A site that mixes oily and charged side chains poses a chemical problem: a binder must cover the nonpolar surface without stranding a charge away from water or a partner. Here that site, formed largely by loops and helices, belongs to a bacterial DUF5615 domain-containing protein. All structures and outcomes below come from computation, not from experiment.

Target sequence: MRLFIDECLSPTFARQLAELGHDAIHPLHGGRRGQLDHTVKDACIAEDRVIVTENVGDFKALLGKEPIHPGLIALPQTGRVQGWALILAALAFLERQGRDPMDALVNHCLEFDETGKPRLHPLFAPD

Starting binder, a 90-residue miniprotein: DKEKEERAEELRKRAVRLLKIVGEHDPELYKIASILVEIVEEPKGGEAEERAKRVIKEAENAAKNGFLKLVVRGMKPVVEEFFSVLKEMQ

Predicted structure:
Amino acid sequence: MRLFIDECLSPTFARQLAELGHDAIHPLHGGRRGQLDHTVKDACIAEDRVIVTENVGDFKALLGKEPIHPGLIALPQTGRVQGWALILAALAFLERQGRDPMDALVNHCLEFDETGKPRLHPLFAPD
Amino acid sequence: DKEKEERAEELRKRAVRLLKIVGEHDPELYKIASILVEIVEEPKGGEAEERAKRVIKEAENAAKNGFLKLVVRGMKPVVEEFFSVLKEMQ
């Protein structure tokens, strides 16, 4: 997958995802430190990158106004160990959808319910 | 079945909208992808879905940047659901 790891998340997630064969970047390692959420959104749309974030409300609002976007993986605010476990659970869930994970996320948001189960739902500007 | 007809029309319009975005950004890619409009407006026979999938794959391979690849990939689930709805109407 092609992933953008939000600034508030551990930069080690991008390295760990790269070790698993994903194209993942973090602002600290890509020279994008301190970018506004709108700038991050525009760059990810232009580059076809899924956004991984704990800042769920802001990115839902931004992506909900777009006619098309690569998708959002919304993490609950947790520590680094639990955050990594949730990323792995999201990837495993997407692999089980019977299509390419990137195709499954177009105009969608992946979240976790109170029991820790992943849920995928539409997110985009209506026509 | 009126609900299914309305859903199919929504999905057709969505596919056309995504193709217009392609045309605004890359007219040469639009030439490849525009065959999809003909397919979704007259989805004849059992081969229509396979033709649509081939057009999308060709357009995806021809797309030259991340944004165009995203727009073309976004057509896949729309077309899949469109043909799924049509099958339920039979």

The binder meets the target with helices 1 and 4. Every mutation is in the binder, and each variant is built on and compared with the best design so far, initially the starting one.

## Variant 1

What follows from Phe67→Trp/Glu80→Asp, both in helix 4?

Result: The variant ranks far worse. In the starting design, Phe67 rests on target Ile45 and makes a backbone hydrogen bond with Ala46, while Glu80 forms a salt bridge with target Arg99. A larger ring or a shorter acid could upset these contacts, but the variant has no reliable pose to inspect.

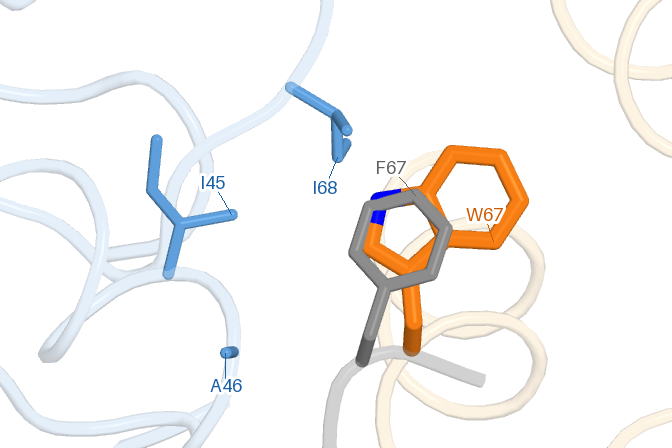
Phe67→Trp near target Ile45, Ala46 and Ile68, with the old side chain gray, the new one orange and target residues blue. Only one of the repeated predictions is pictured each time, with dashes for its possible hydrogen bonds; the discussion ignores those that don't recur across predictions.

## Variant 2

How does Arg17→Lys/Ser84→Lys fare?

Result: Predicted affinity is essentially unchanged, and the starting design stays. In helix 1, Lys17 keeps arginine's salt bridge to target Asp127 but gives up its packing against Pro67 and Asp127. Position 84 makes no lasting contact either way. Retaining the positive charge may be enough here.

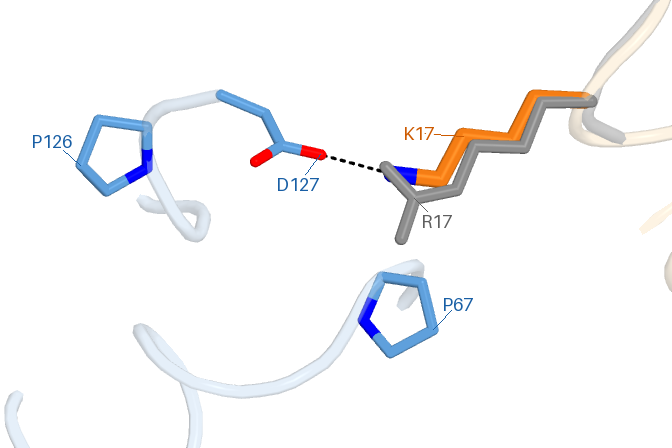
Arg17→Lys beside target Pro67, Pro126 and Asp127.

## Variant 3

What does Gly74→Ala/Lys76→Phe do in helix 4?

Result: The pair is predicted to destabilize the complex greatly, leaving its geometry uncertain. Gly74 grazes target Ile68 and Val106, so even an added methyl might crowd them. Phenylalanine also cannot replace the salt bridge from Lys76 to target Asp103. Either mutation could be responsible.

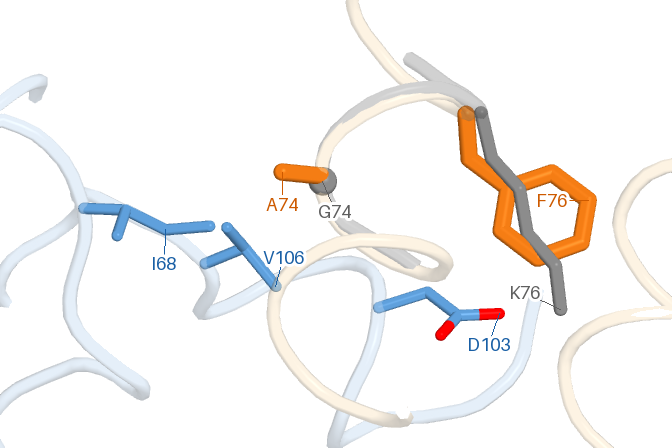
Gly74→Ala and Lys76→Phe with target Ile68, Asp103 and Val106.

## Variant 4

What is the effect of Leu18→Phe/Gly66→Arg/Pro77→Asn?

Result: This variant is predicted to bind far more tightly and becomes the best design so far. Phe18, like the leucine before it, lies against target Ile68. Where Gly66 only brushed the surface, Arg66 packs against target Arg2 and Glu47, despite sharing the charge of Arg2. Pro77 hardly reached target Arg99, whereas Asn77 hydrogen-bonds to it and to the backbone of Asp103. Binder Arg73 also gains packing against Asp103.

Replacing glycine and proline may steady helix 4 as well, but no single mutation can be credited.

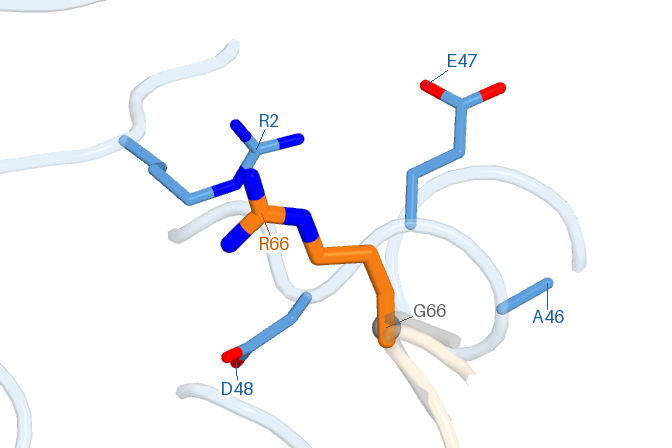
Gly66→Arg among target Arg2, Ala46, Glu47 and Asp48.

## Variant 5

What happens with Arg17→Glu/Phe67→Gly?

Result: Predicted affinity falls steeply, and no dependable pose emerges. Arg17 now pairs with target Asp127 and hydrogen-bonds to the backbone of Ala125 and Pro126, so glutamate would bring negative charge to an already acidic spot. Glycine removes the ring that covers target Ile45 and Ala46. Both may contribute.

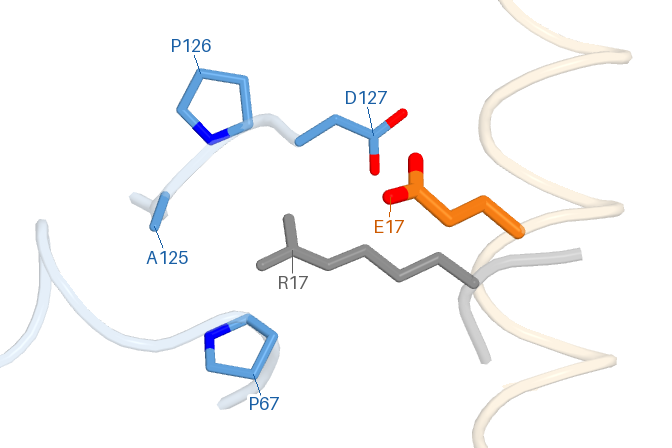
Arg17→Glu, overlaid on the earlier pose, near target Pro67, Ala125, Pro126 and Asp127.

## Variant 6

Where does Lys13→His/Arg73→Leu leave the design?

Result: It is far inferior by the score, with no trustworthy binding geometry. Lys13, in helix 1, only skims target Asp127. Arg73, in helix 4, forms salt bridges with target Asp48 and Asp103, hydrogen-bonds to the Met102 backbone, and packs against Met102, Asp103 and Val106. Leucine can supply none of those polar bonds, making it the likelier cause.

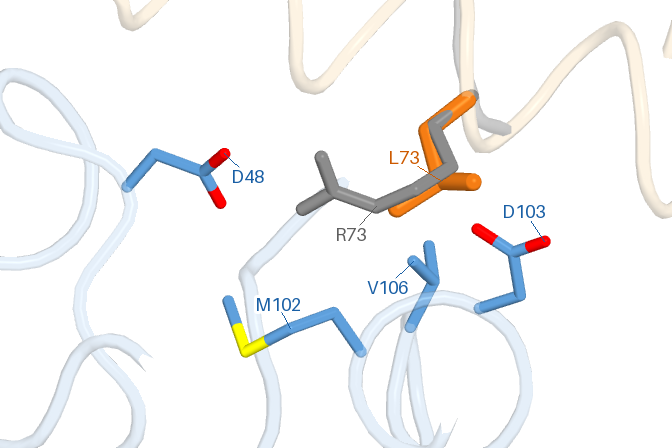
Arg73→Leu, overlaid on the earlier pose, with target Asp48, Met102, Asp103 and Val106.

## Variant 7

What about Arg73→Ser on its own?

Result: The binder is predicted to bind far more weakly and cannot be placed with confidence. Serine is polar, but it is uncharged and presumably too short to span target Asp48 and Asp103. With only one mutation, the loss traces to position 73.

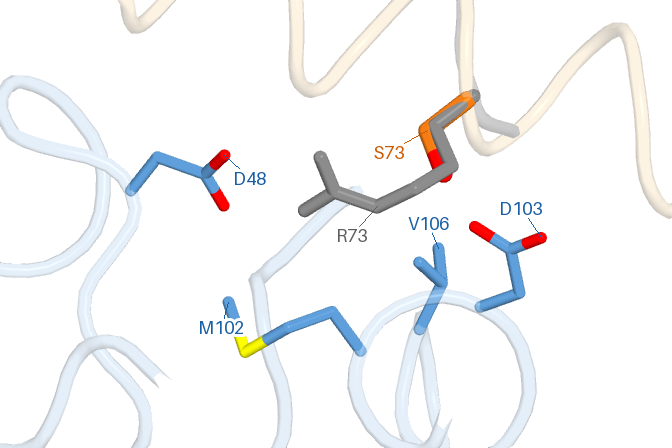
Arg73→Ser, overlaid on the earlier pose, facing target Asp48, Met102, Asp103 and Val106.

## Variant 8

How does the design respond to Phe18→His/Phe67→Trp?

Result: It ranks far worse, and its pose is unresolved. Histidine puts a more polar ring where Phe18 meets the oily target Ile68. Tryptophan adds bulk where Phe67 meets target Ile45 and Ala46. Their effects cannot be separated here.

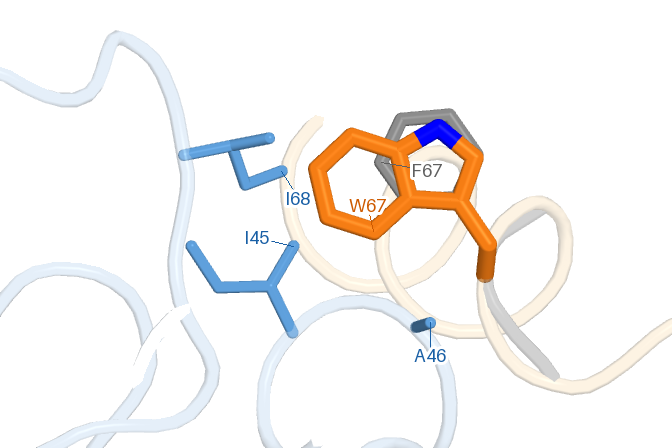
Phe67→Trp, overlaid on the earlier pose, near target Ile45, Ala46 and Ile68.

## Variant 9

What comes of Arg66→Asp/Arg73→His/Asn77→Ile, all in helix 4?

Result: Together they are predicted to destabilize the complex severely, and no credible arrangement is found. Asp66 reverses the charge beside target Arg2 and Glu47. His73 is shorter than arginine and mostly neutral, probably a poor partner for the two target aspartates. Ile77 lacks the amide that bonds to target Arg99 and Asp103.

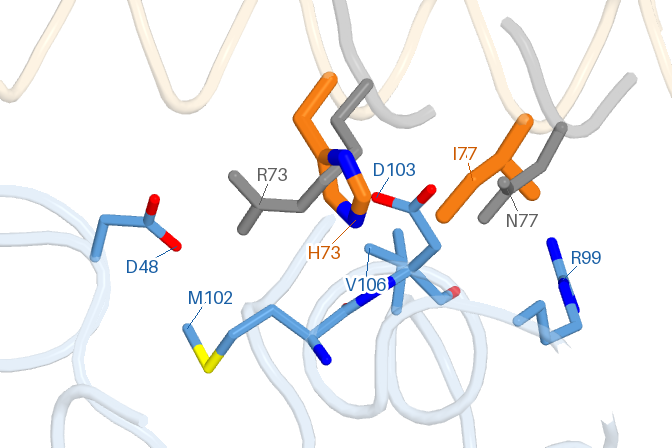
Arg73→His and Asn77→Ile, overlaid on the earlier pose, with target Asp48, Arg99, Met102, Asp103 and Val106.

## Variant 10

What does Glu42→Asn do in a binder loop?

Result: Predicted affinity rises, and the mutation is carried forward. Neither residue touches the target consistently, so contacts do not explain the gain. An effect on loop shape or overall charge is possible.

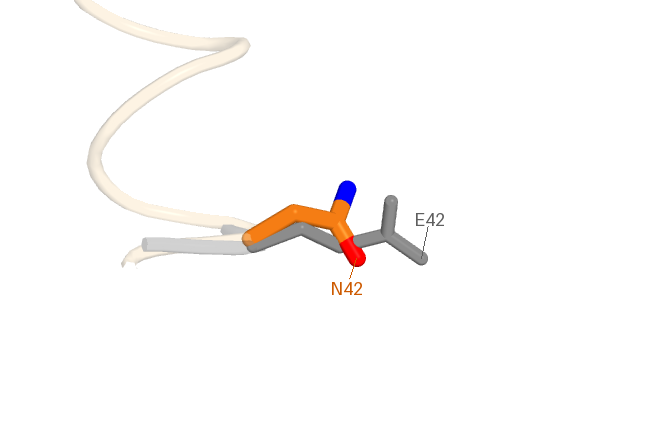
Glu42→Asn, with no target residue close enough to be drawn.

## Variant 11

How does Phe67→Ile/Leu70→Phe turn out?

Result: The variant is far inferior by the score and lacks a convincing pose. Leu70 nestles among target Ile45, Asp48, Ile68, His69, Pro70 and Val106, where a rigid ring may not fit. Ile67 meanwhile trades the flat face on target Ile45 for a branched chain. Both new residues are hydrophobic, which suggests that shape matters.

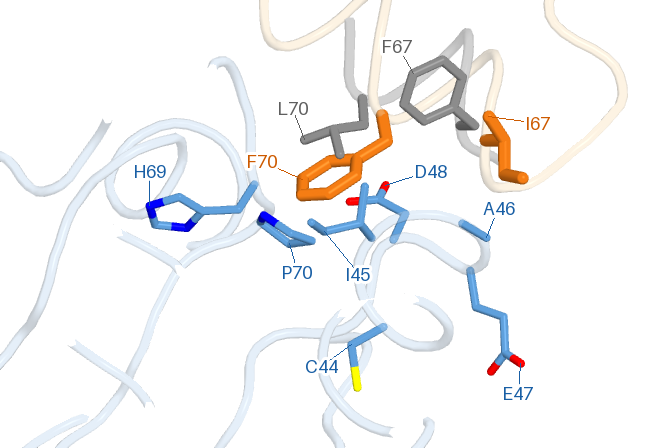
Phe67→Ile and Leu70→Phe, overlaid on the earlier pose, with target Cys44 through Asp48, His69 and Pro70.

## Variant 12

What is the outcome of Lys13→Phe/Ile21→Thr/Val71→Pro?

Result: Predicted affinity drops sharply, and the placement of the binder is uncertain. Lys13 has no stable contact to lose. Ile21, in helix 1, leans on target Pro67, and threonine is smaller and more polar. Val71 touches target Ile68, and proline there could distort helix 4. The causes remain entangled.

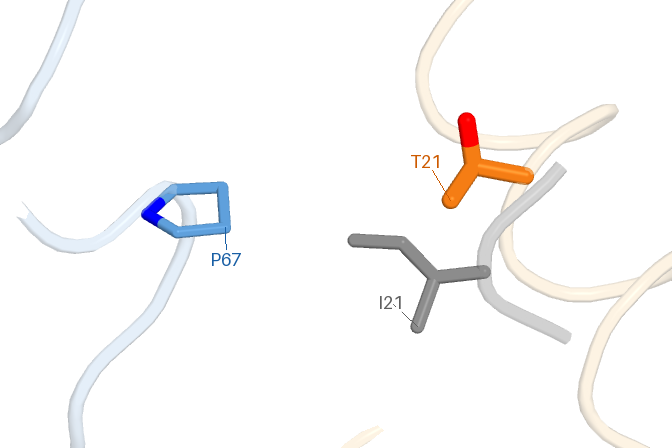
Ile21→Thr, overlaid on the earlier pose, beside target Pro67.

## Variant 13

What does Arg73→Ile do by itself?

Result: It ranks far worse, with no firm pose. Isoleucine could in principle pack against target Met102 and Val106, but it cannot pair with Asp48 or Asp103. As with serine, the loss of a long, positive side chain is the likely reason.

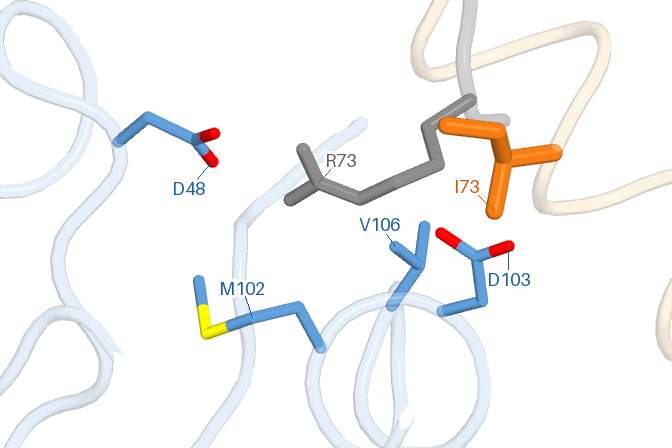
Arg73→Ile among target Asp48, Met102, Asp103 and Val106.

## Variant 14

What follows from Lys4→Leu/Arg7→Lys, early in helix 1?

Result: This variant is superior by the score and becomes the best design so far. Neither position holds a contact with the target before or after, so the interface offers no explanation. Leucine favors helices and might help the binder's own fold.

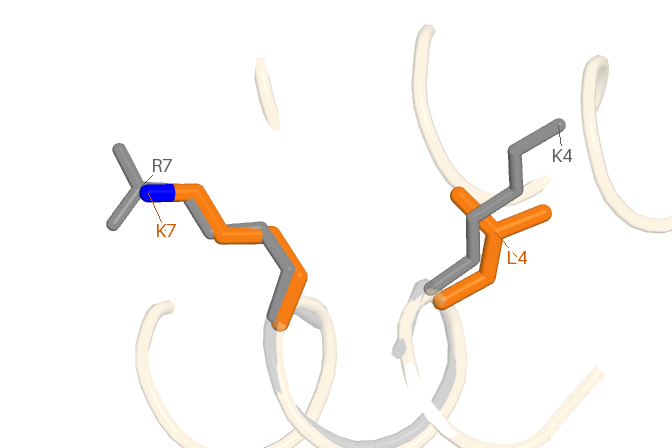
Lys4→Leu and Arg7→Lys, with no target residue near enough to be drawn.

## Variant 15

How does Phe67→Trp fare alone?

Result: The binder is predicted to bind more weakly. Trp67 still packs against target Ile45 and Ala46, but the backbone hydrogen bond to Ala46 disappears. Binder Arg17 picks up a salt bridge with target Asp127, evidently without making up the loss. The larger ring may push the two backbones out of alignment.

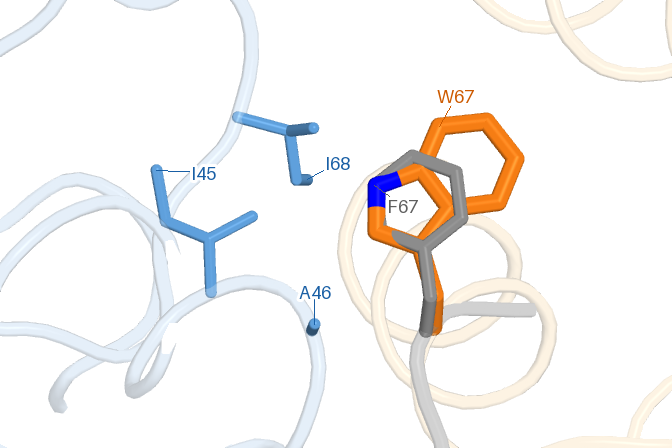
Phe67→Trp against target Ile45, Ala46 and Ile68.

## Variant 16

What is the effect of Phe18→Leu/Asn61→Lys/Arg66→Asp?

Result: Predicted affinity falls. Leu18 still meets target Ile68, and position 61, in helix 3, stays without a regular contact. Asp66 forms a salt bridge with target Arg2, but no longer packs against it and brings a like charge to Glu47. Binder Arg73 also loses its hydrogen bond to the target Met102 backbone. One new salt bridge does not ensure a better design, though the loss cannot be assigned to Asp66 alone.

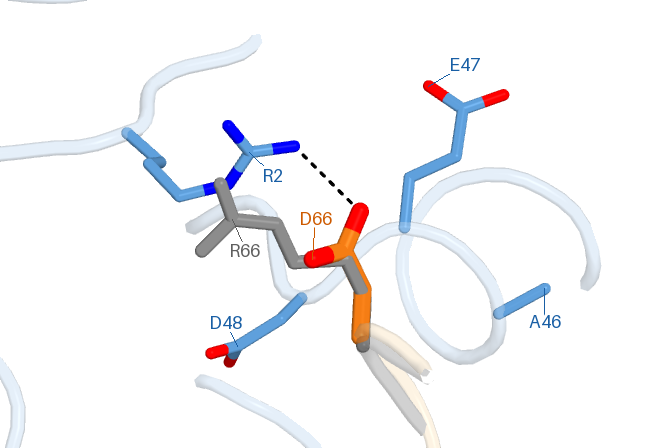
Arg66→Asp with target Arg2, Ala46, Glu47 and Asp48.

## Variant 17

What happens with Arg73→Tyr?

Result: The mutation is predicted to destabilize the complex markedly, and no reliable pose remains. Tyrosine offers length and a hydrogen-bond donor, but no positive charge for target Asp48 and Asp103. Together with serine and isoleucine, it suggests that polarity, oiliness and size cannot stand in for arginine's charged tip.

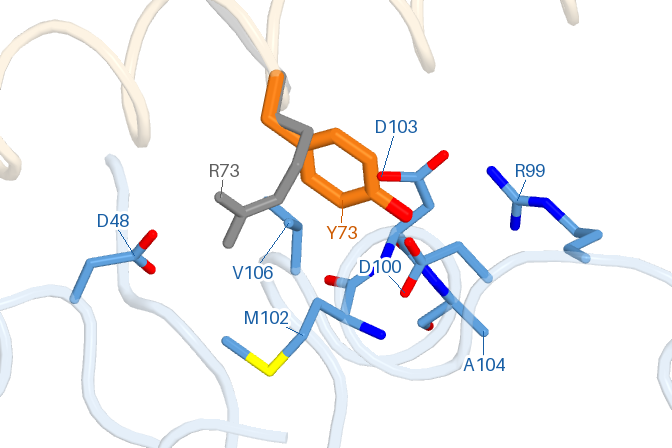
Arg73→Tyr, overlaid on the earlier pose, with target Asp48, Arg99, Asp100, Met102, Asp103, Ala104 and Val106.

## Variant 18

What comes of Arg17→Ile/Val71→Ile?

Result: The variant ranks worse and is not kept. Arg17 packs against target Pro67 and Asp127 and hydrogen-bonds to the backbone of Ala125 and Pro126, whereas Ile17 only grazes Pro67. Ile71 preserves valine's contact with target Ile68. The contacts point to position 17, although the mutations are not tested separately.

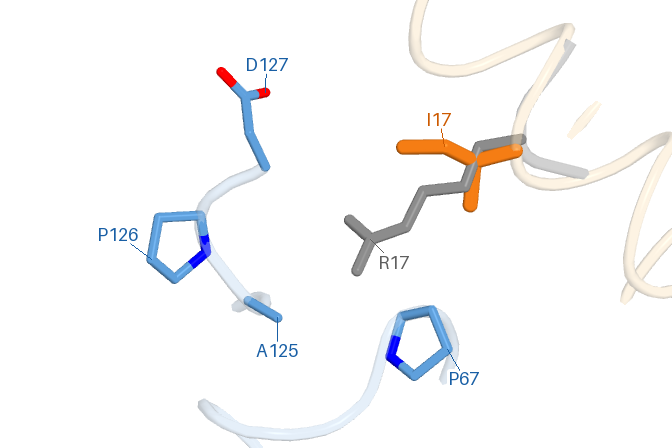
Arg17→Ile near target Pro67, Ala125, Pro126 and Asp127.

## What this target wants

The best design overall is variant 14, which carries Lys4→Leu/Arg7→Lys/Leu18→Phe/Glu42→Asn/Gly66→Arg/Pro77→Asn. It ranks far better than the start, and its interface is predicted with confidence.

Final binder sequence: DKELEEKAEELRKRAVRFLKIVGEHDPELYKIASILVEIVENPKGGEAEERAKRVIKEAENAAKNRFLKLVVRGMKNVVEEFFSVLKEMQ

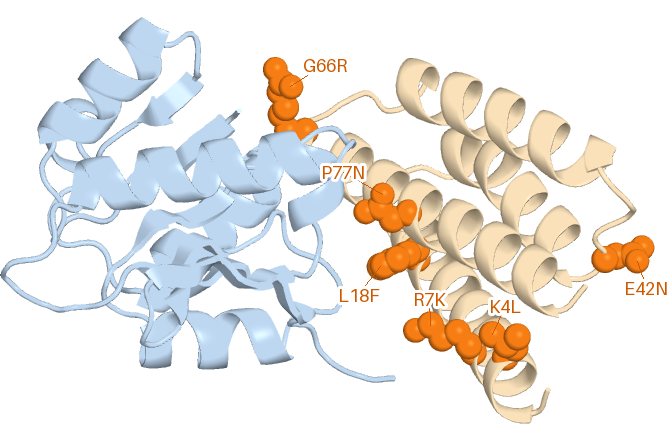
The final complex, with the target pale blue, the binder pale orange and side chains that differ from the start as orange spheres.

The predictions most clearly favor arginine at binder position 73, bridging target Asp48 and Asp103. Beside it, they favor a closely fitted hydrophobic patch: binder Phe67 on target Ile45 and Ala46, with its backbone hydrogen bond intact; binder Leu70 in its pocket; and binder Phe18 and Val71 on target Ile68. Binder Ile21 adds cover for target Pro67, and binder Arg14 lies against target Phe124.

Around the edge, the favored designs keep a long, positive residue at position 17 near target Asp127, and Lys76 paired with target Asp103. Binder Arg66 packs against target Arg2 and Glu47, and binder Asn77 hydrogen-bonds to target Arg99 and Asp103. These two and Phe18 are supported only as a group.

The predictions argue against uncharged residues at position 73 and tryptophan at 67. Less certainly, because the mutations come in combinations, they disfavor smaller residues at 67, extra bulk at 70 or 74, proline at 71, and acidic or oily residues at 17.